The starting design is an antibody Fv, with a heavy chain (HC) and a light chain (LC), set against the C-terminal sensor domain of a DeoR-like transcriptional repressor.

Target sequence: MGPVADQAIAALHFDLLFLGVHGISVEAGLSTPNLAEAETNRRLVQSARRVVVVADHTKWGTVGLSSFASLGQVDTLVTDSGLPQEARAEVSEHLRRLVVAGEPAEL

Starting design: VH: QVQLQQPGTDLVKPGASVKLSCKASGYDEEDRLMHWVKQRPGQGLEWIGNIDLETGYTNQNEKFKNKATLTVDKSSSTAYMHLSSLTSEDSAVYYCAIMKYGLRYWGQGTTLTVSS VL: DIVMTQSQKFMSTSVGDRVSVTCKASQNVNDFLAWYQQKPGQSPKALIYSANKRESGVPDRFTGSGSGTDFTLTISDVQSEDLTEYFCEQTIRRPYTFGGGTKLEIK

Predicted starting complex, target first:
């Protein structure tokens, strides 16, 4: 992304952003191993009203090279049923919404 | 809209136990963590713990580990906090709250008085 | 435990003024900082979450700022109903902890 593209993104306002990440954790927030991707994602998140992160359960607690957003900027995590109960509680304490795909209706 | 109903007062004797209730309605699947908070005059607010209203899973402040037990009756959507071995230090207003990270809903609080 | 310090227990102000309430965390809490208002005889009311995001229905004269360890709640154009008590809370790590409170009083 060049300076012109970054300036164009900064002038925009999004209602809803869906974002895949390499890592998500309470302390490091959203992270990626790619510095250029981190800068672009940072600007997209800053321009969005609501951010929905889509990531499998293995990304919870994973930290990539560069953090680009805090968890306070994330509305929803969509993940899979492999997320253990303690981690689900931790997510629910720090994010507005947790969606666990493939979860049986009753446990 | 979330509504949390708590009894206004409770009076108990030292050494006794009490079970404080909080009846919840209008909460969503994602807003089902209920928190308990203690407030003493001059001591501010203290987080006691939380409970998942659907699964009963709890997390507690270690300070209250042997004082408070959190439970839920799913059929009535009522959370309970059992306080044991009461002393004057336990006299306080106890709040329940359902916390969204963007919206917070508080009960009106129960004033517990521990008096001989 | 993370200690949250509101160094001024009382602050004097006048209707129409601008006032800033400060909160300091003993450890980095990123942006996991909430502000509450509490009127006498009432339960706390949430004002700010994620350090600078206003709760729904909160007047825009309330502004949160800061990150890490130093946080500020600013009230511009103070109204008579604003002359009450304010608490900060960190929400990054259990046990979640509150500041000791700052009461705004008429000058």
């Amino acid at each position: 992304m060049g300076p012109v593209a970054d300036q164009a993104i900064a002038a925009l306002h999004f209602d809803l952003l869906f974002l895949g990440v390499h890592g998500i954790s309470v302390e490091a927030g959203l992270s990626t191993p790619n510095l250029a991707e981190a800068e672009t994602n940072r600007r997209l998140v800053q321009s969005a009203r609501r951010v929905v992160v889509v990531a499998d359960h293995t990304k919870w607690g994973t930290v990539g090279l560069s953090s680009f957003a805090s968890l306070g900027q994330v509305d929803t995590l969509v993940t899979d049923s492999g997320l253990p109960q303690e981690a689900r509680a931790e997510v629910s304490e720090h994010l507005r919404r947790l969606v666990v795909a493939g979860e049986p209706a009753e446990l | 809209q979330v509504q949390l109903q708590q009894p206004g007062t409770d009076l108990v004797k030292p050494g006794a136990s009490v079970k404080l209730s909080c009846k919840a309605s209008g909460y969503d699947e994602e807003d089902r963590l209920m928190h308990w908070v203690k407030q003493r005059p001059g001591q501010g607010l203290e987080w006691i713990g939380n409970i998942d209203l659907e699964t009963g899973y709890t997390n507690q402040n270690e300070k209250f580990k042997n004082k408070a037990t959190l439970t839920v009756d799913k059929s009535s959507s009522t959370a309970y906090m059992h306080l044991s071995s009461l002393t004057s230090e336990d006299s306080a207003v106890y709040y329940c709250a359902i916390m969204k990270y963007g919206l917070r809903y508080w009960g009106q609080g129960t004033t517990l008085t521990v008096s001989s | 435990d993370i200690v949250m310090t509101q160094s001024q227990k009382f602050m004097s102000t006048s209707v129409g003024d601008r006032v800033s309430v400060t909160c300091k965390a003993s450890q980095n809490v990123n942006d996991f900082l909430a502000w509450y208002q509490q009127k006498p005889g009432q339960s706390p009311k949430a004002l700010i979450y994620s350090a600078n995001k206003r709760e729904s229905g909160v007047p825009d004269r309330f502004t949160g700022s800061g990150s890490g360890t130093d946080f500020t709640l600013t009230i511009s154009d103070v109204q008579s109903e604003d002359l009450t008590e304010y608490f900060c809370e960190q929400t990054i790590r259990r046990p979640y902890t509150f500041g000791g409170g700052t009461k705004l009083e008429i000058k």

Numbering is sequential along each chain. Binder residues carry HC or LC; all others are the target's. Every structure and binding outcome here comes from computation, not measurement.

The Fv straddles the target helix running from Gln85 to His94. HC Tyr57 and HC Leu33 lie along it, while HC Asn50, LC Arg94 and LC Tyr96 make polar contacts with Glu93. Beyond the helix, HC Tyr101 rests on Arg96 and HC Glu30 pairs with Arg97. The light chain also reaches loop residues Val26, Glu27 and Ser70. Each round mutates the parent, the best design so far.

## Round 1: HC position 59

Is there any binding penalty from HC N59Q? Yes, a penalty is predicted. HC Asn59, in CDR-H2, only grazes Ala89 and Glu93. The longer glutamine also brushes Glu86 but forms no firm contact, and these small differences do not explain the loss.

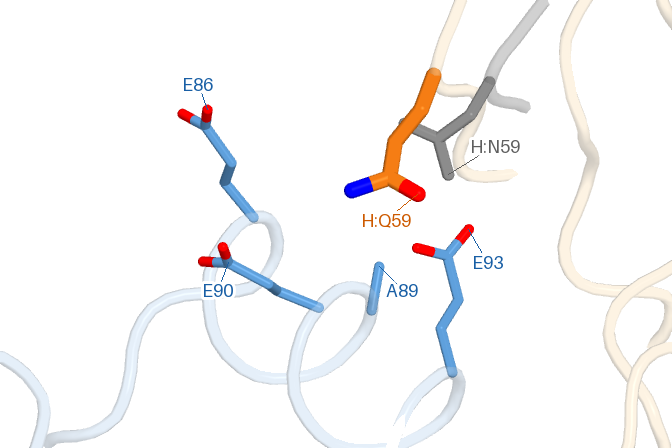
HC N59Q near Glu86, Ala89 and Glu93, with the old side chain gray, the new one orange and target residues blue. Only one of the repeated predictions is pictured each time, with dashes for its possible hydrogen bonds; only those that persist from model to model count as bonds in the text.

## Round 2: HC position 101

Does HC Y101R leave binding unchanged? Yes, the prediction is about level, so the parent stays. The CDR-H3 tyrosine lies against Arg96, whereas arginine only skims Glu93 through Arg96. HC Gly102 gains a backbone hydrogen bond with Glu93 and LC Ile92 loses its own to His94, changes that may cancel.

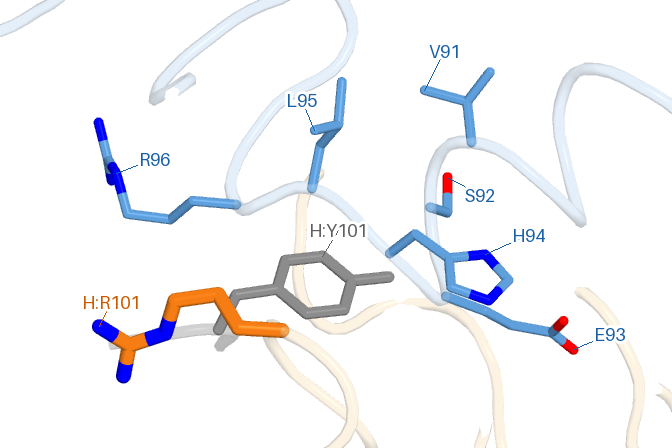
HC Y101R beside the target stretch from Val91 to Arg96.

## Round 3: LC positions 31 and 49

Are LC D31F and LC Y49L together expected to increase affinity? No; a large decrease is expected. In the parent, LC Asp31 hydrogen-bonds to Ser70, and LC Tyr49, in the framework, has no lasting contact. Phenylalanine's side chain cannot make that bond, but the mutant has no reliable pose, and neither mutation can be singled out.

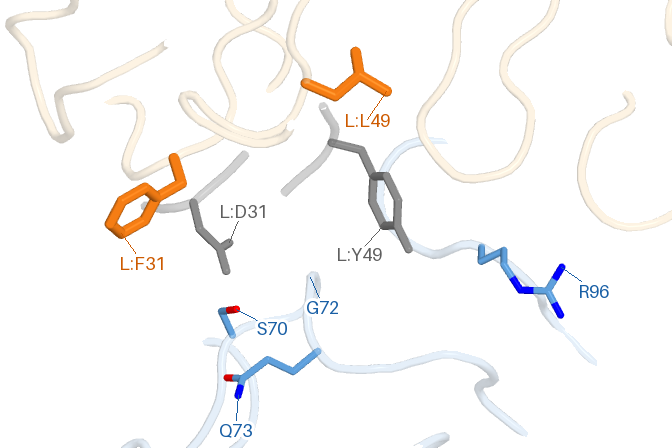
LC D31F and LC Y49L with Ser70, Gly72, Gln73 and Arg96.

## Round 4: HC position 102 and LC position 49

Does pairing HC G102Q with LC Y49D enhance affinity, reduce it or neither? It reduces predicted affinity. Neither position holds the target before or after, yet LC Asp31 loses its bond to Ser70. The effect may be indirect, through a stiffer CDR-H3 or a new framework charge.

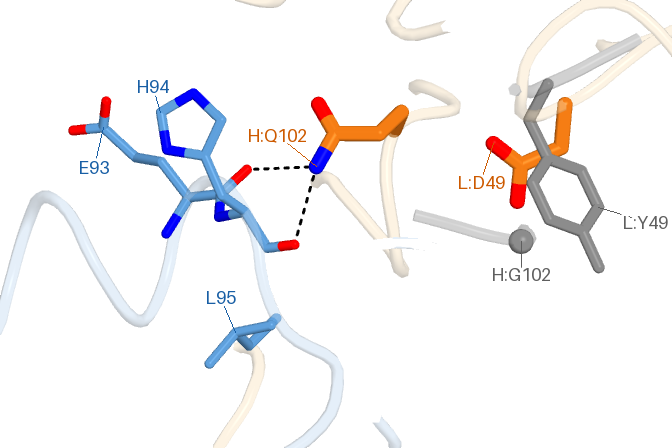
HC G102Q and LC Y49D with Glu93, His94 and Leu95, the old binder overlaid on the new pose.

## Round 5: HC position 103

Does HC L103Q carry a binding penalty? None is predicted, and no bonus either. HC Leu103 just brushes Arg96, and glutamine has no persistent contact, so there seems little to lose.

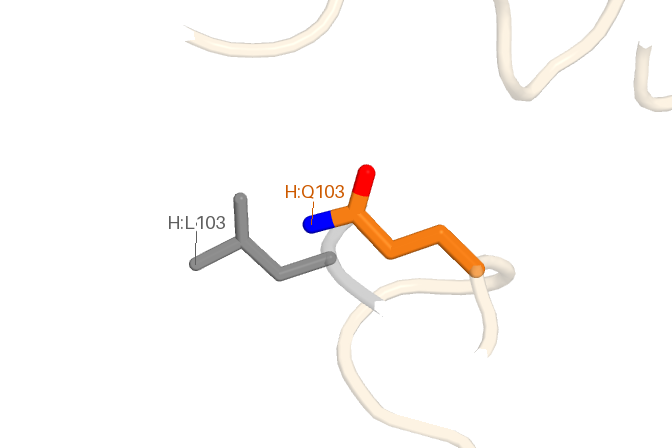
HC L103Q, the old binder overlaid on the new pose, with no target residue close enough to draw.

## Round 6: HC position 52

Does binding stay the same with HC D52L? No, predicted binding goes up, and this becomes the parent. HC Asp52, in CDR-H2, hardly reaches Gln85. Leucine packs against both Gln85 and Ala89, and HC Thr55 now meets Gln85 too. A nonpolar side chain probably suits this surface, since it can cover alanine's methyl group without burying a charge.

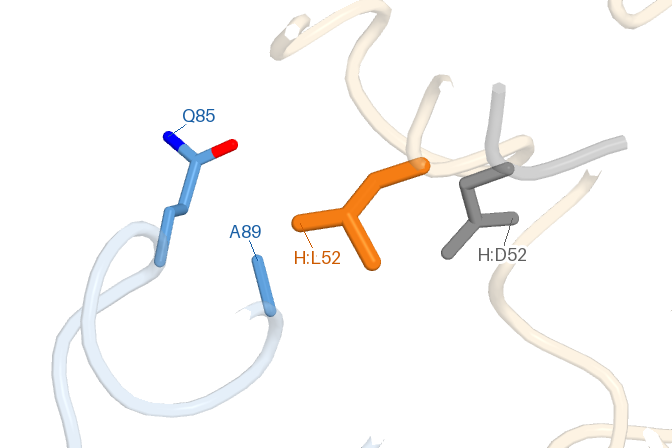
HC D52L beside Gln85 and Ala89.

## Round 7: LC position 31

Should LC D31E raise affinity? No; little change is expected, and aspartate stays. Glutamate keeps the hydrogen bond to Ser70, and its extra reach lets it touch Gly72 and bond to that backbone. The added contacts may be offset by the cost of ordering a longer side chain.

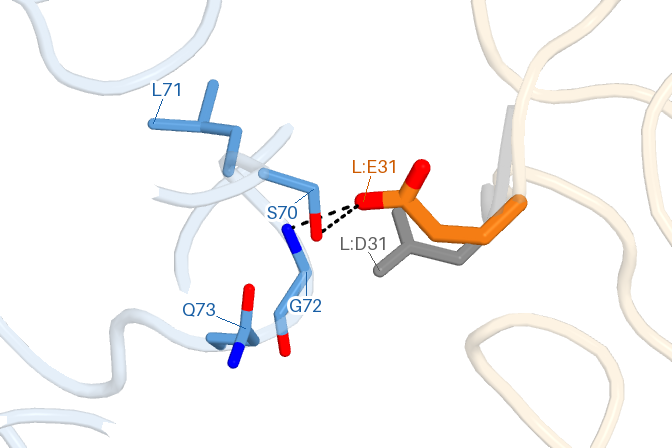
LC D31E beside Ser70, Leu71, Gly72 and Gln73.

## Round 8: LC position 55

Is LC E55Y affinity-enhancing, affinity-reducing or neutral? It is about neutral in the model and is not kept. The parent's LC Glu55, in CDR-L2, forms a salt bridge with Arg96, while tyrosine has no stable contact. LC Lys53 gains a hydrogen bond to the Gly72 backbone, which may compensate, or the bridge may be worth little.

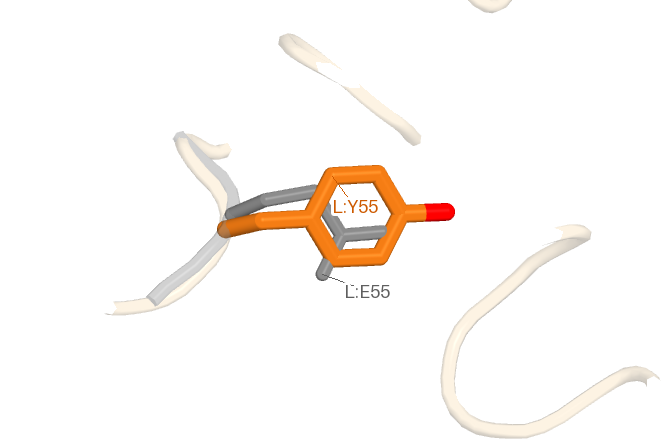
LC E55Y, the old binder overlaid on the new pose, with no target residue near enough to show.

## Round 9: LC positions 32 and 91

Is there a binding cost to LC F32N with LC T91H? Yes, a cost is predicted. LC Phe32 packs against Val26, Leu71 and His94; asparagine only grazes Val26 and His94. LC His91 keeps threonine's backbone bond to His94, but LC Ile92 loses its own, while LC Lys53 gains one to Gly72. Lost packing or crowding by histidine could be responsible.

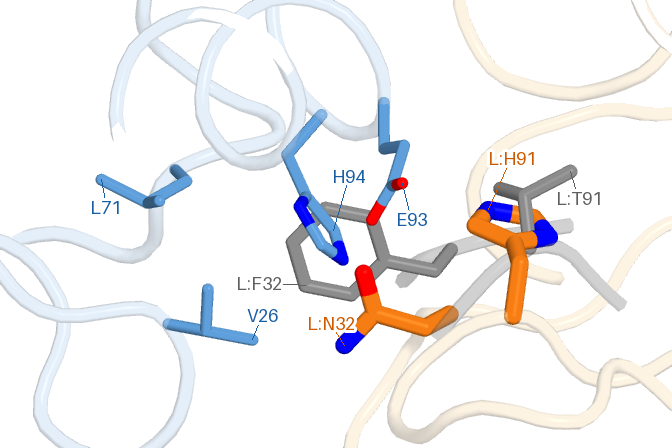
LC F32N and LC T91H with Val26, Leu71, Glu93 and His94.

## Round 10: LC position 96

Does LC Y96N leave binding where it was? Yes, roughly, in the prediction, so tyrosine stays. This CDR-L3 ring touches and hydrogen-bonds to Glu93, and the shorter asparagine does neither. Meanwhile HC Tyr101 trades its packing on Arg96 for a backbone hydrogen bond there, which may make up the difference.

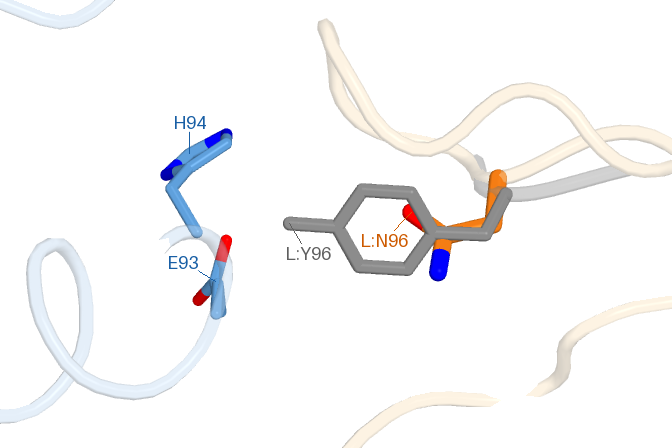
LC Y96N near Glu93 and His94.

## Round 11: HC position 31

Is HC D31N expected to increase affinity? Yes, an increase is expected, and it joins HC D52L in the parent. Neither residue at this CDR-H1 position holds the target steadily, but the pose shifts. HC His35 replaces HC Asn50 in bonding to Glu93, and HC Tyr101 adds a backbone bond to it. HC Leu33 moves from Ser92 to Ala89, and HC Glu30 stops packing on Arg97. Removing a negative charge may ease the approach to a helix bearing Glu86, Glu90 and Glu93.

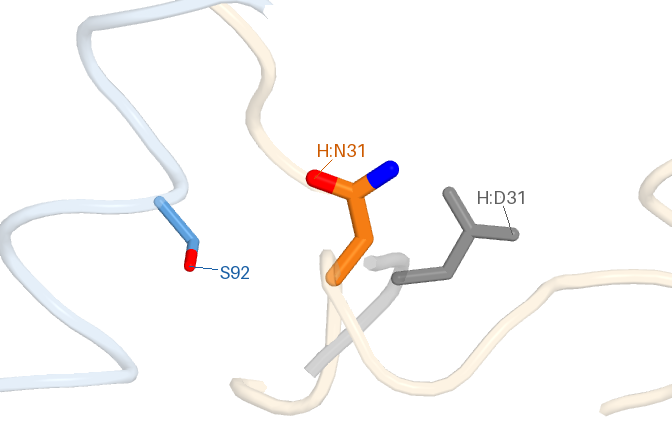
HC D31N near Ser92, the old binder overlaid on the new pose.

## Round 12: HC position 101 and LC position 92

Do HC Y101D and LC I92L together help affinity, hurt it or neither? They greatly reduce predicted affinity. In the shifted parent, HC Tyr101 packs against His94 and Leu95 and bonds to the backbones of Glu93 and Arg96; aspartate merely rests on Arg96. LC Ile92 lies against Glu27, whereas leucine only brushes it and Val26. LC Arg94 also loses its salt bridge with Glu90. A short acid near Glu93 is a plausible cause, though the mutations are not separated.

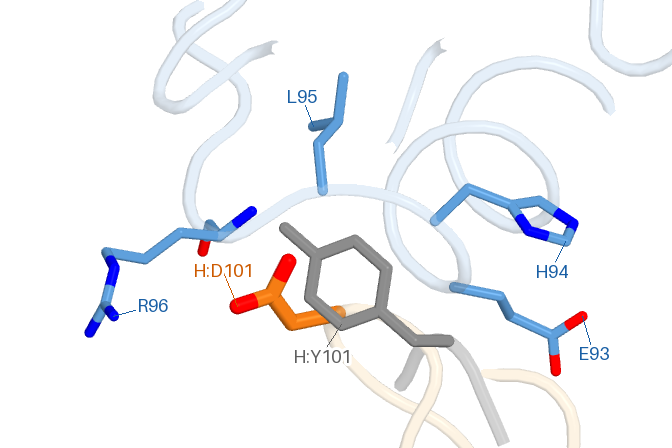
HC Y101D with Glu93 through Arg96, the old binder overlaid on the new pose.

## Round 13: LC position 96

Does LC Y96E bring a binding penalty? Yes, the model predicts one. LC Tyr96 now only skims Glu93, and glutamate makes no lasting contact. Since uncharged asparagine is tolerated in the earlier pose, repulsion from Glu93 seems likelier than loss of the ring to explain this.

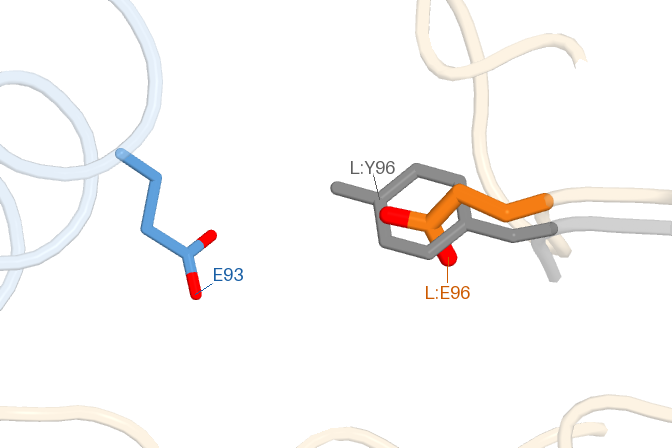
LC Y96E near Glu93.

## Round 14: HC positions 30 and 57

Is binding unchanged by HC E30T with HC Y57K? Yes, essentially unchanged as modelled, and the parent stays. Neither residue at HC position 30 engages the target in this pose. HC Lys57 packs against Glu86 as tyrosine does, without forming a salt bridge. HC Asn31 gains a hydrogen bond to the Gln85 backbone, to no evident net benefit.

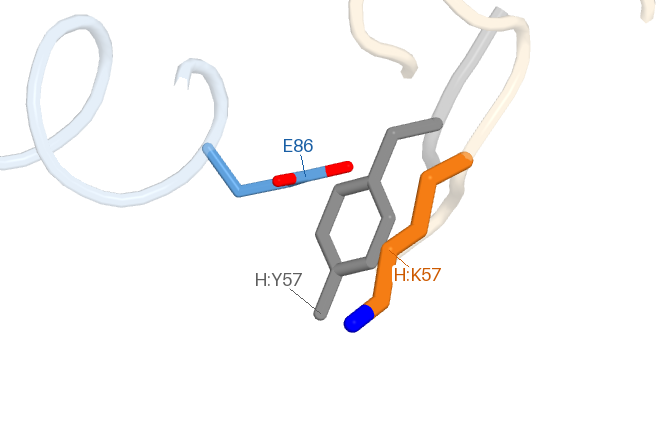
HC Y57K beside Glu86.

## Round 15: HC position 101 and LC position 32

Should HC Y101R with LC F32T increase affinity? Yes, an increase is expected, and both are kept. Arginine preserves tyrosine's backbone bond with Glu93 and its packing on His94 and Leu95, and lies against Arg96 instead of bonding to its backbone. LC Thr32 gives up phenylalanine's packing on Val26 and His94, just grazing the latter. Positive charge near Glu93 may help, or the smaller threonine may make room. HC Y101R alone is neutral in the earlier pose, so neither mutation can claim the gain.

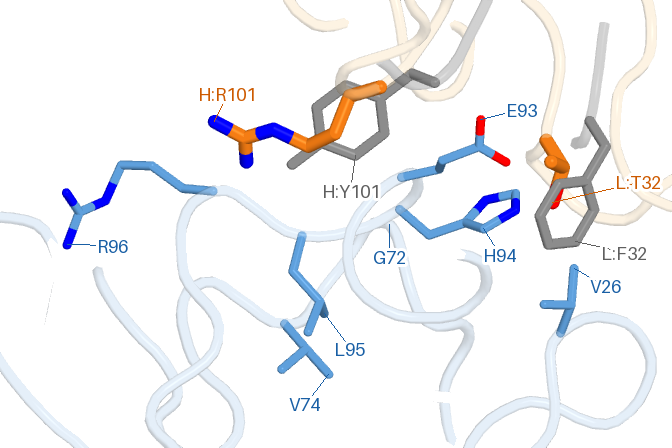
HC Y101R and LC F32T with Val26, Gly72, Val74 and Glu93 through Arg96.

## What this target wants

The best design carries HC D31N, HC D52L, HC Y101R and LC F32T. It is predicted to bind far better than the start, with a confidently modelled interface.

Final design: VH: QVQLQQPGTDLVKPGASVKLSCKASGYDEENRLMHWVKQRPGQGLEWIGNILLETGYTNQNEKFKNKATLTVDKSSSTAYMHLSSLTSEDSAVYYCAIMKRGLRYWGQGTTLTVSS VL: DIVMTQSQKFMSTSVGDRVSVTCKASQNVNDTLAWYQQKPGQSPKALIYSANKRESGVPDRFTGSGSGTDFTLTISDVQSEDLTEYFCEQTIRRPYTFGGGTKLEIK

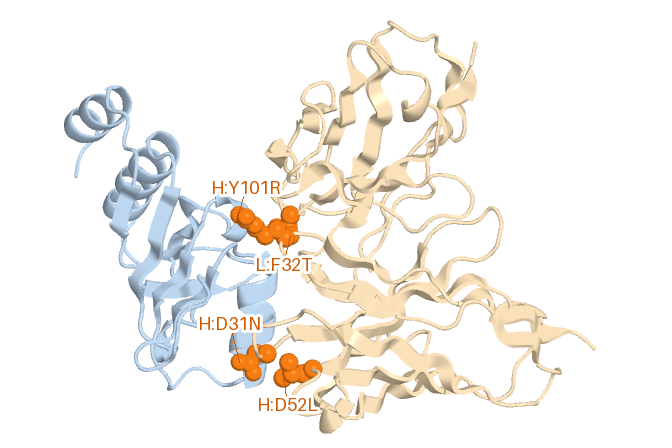
The final complex, with the target pale blue, the binder pale orange and side chains that differ from the start as orange spheres.

The predictions favor covering the Gln85 to His94 helix with uncharged side chains: leucines at HC positions 33 and 52, HC Met99 against Glu93, and polar HC Asn31 and HC His35 bonding to Gln85 and Glu93. At the helix's end they favor long residues, with HC Lys100 bonding to exposed backbone and HC Arg101 lying along His94 to Arg96.

The light chain supplies complementary charges, LC Arg93 for Glu27 and LC Arg94 for Glu90. It also bonds to the Glu27 backbone, Ser70 and the Gly72 backbone through LC Asn30, LC Asp31 and LC Lys53; either acid serves at LC position 31.

The predictions disfavor acids facing the helix, at HC positions 31 and 52, LC position 96 and possibly HC position 101. Replacing LC Tyr49 also calls for caution, although that evidence comes only from paired mutations.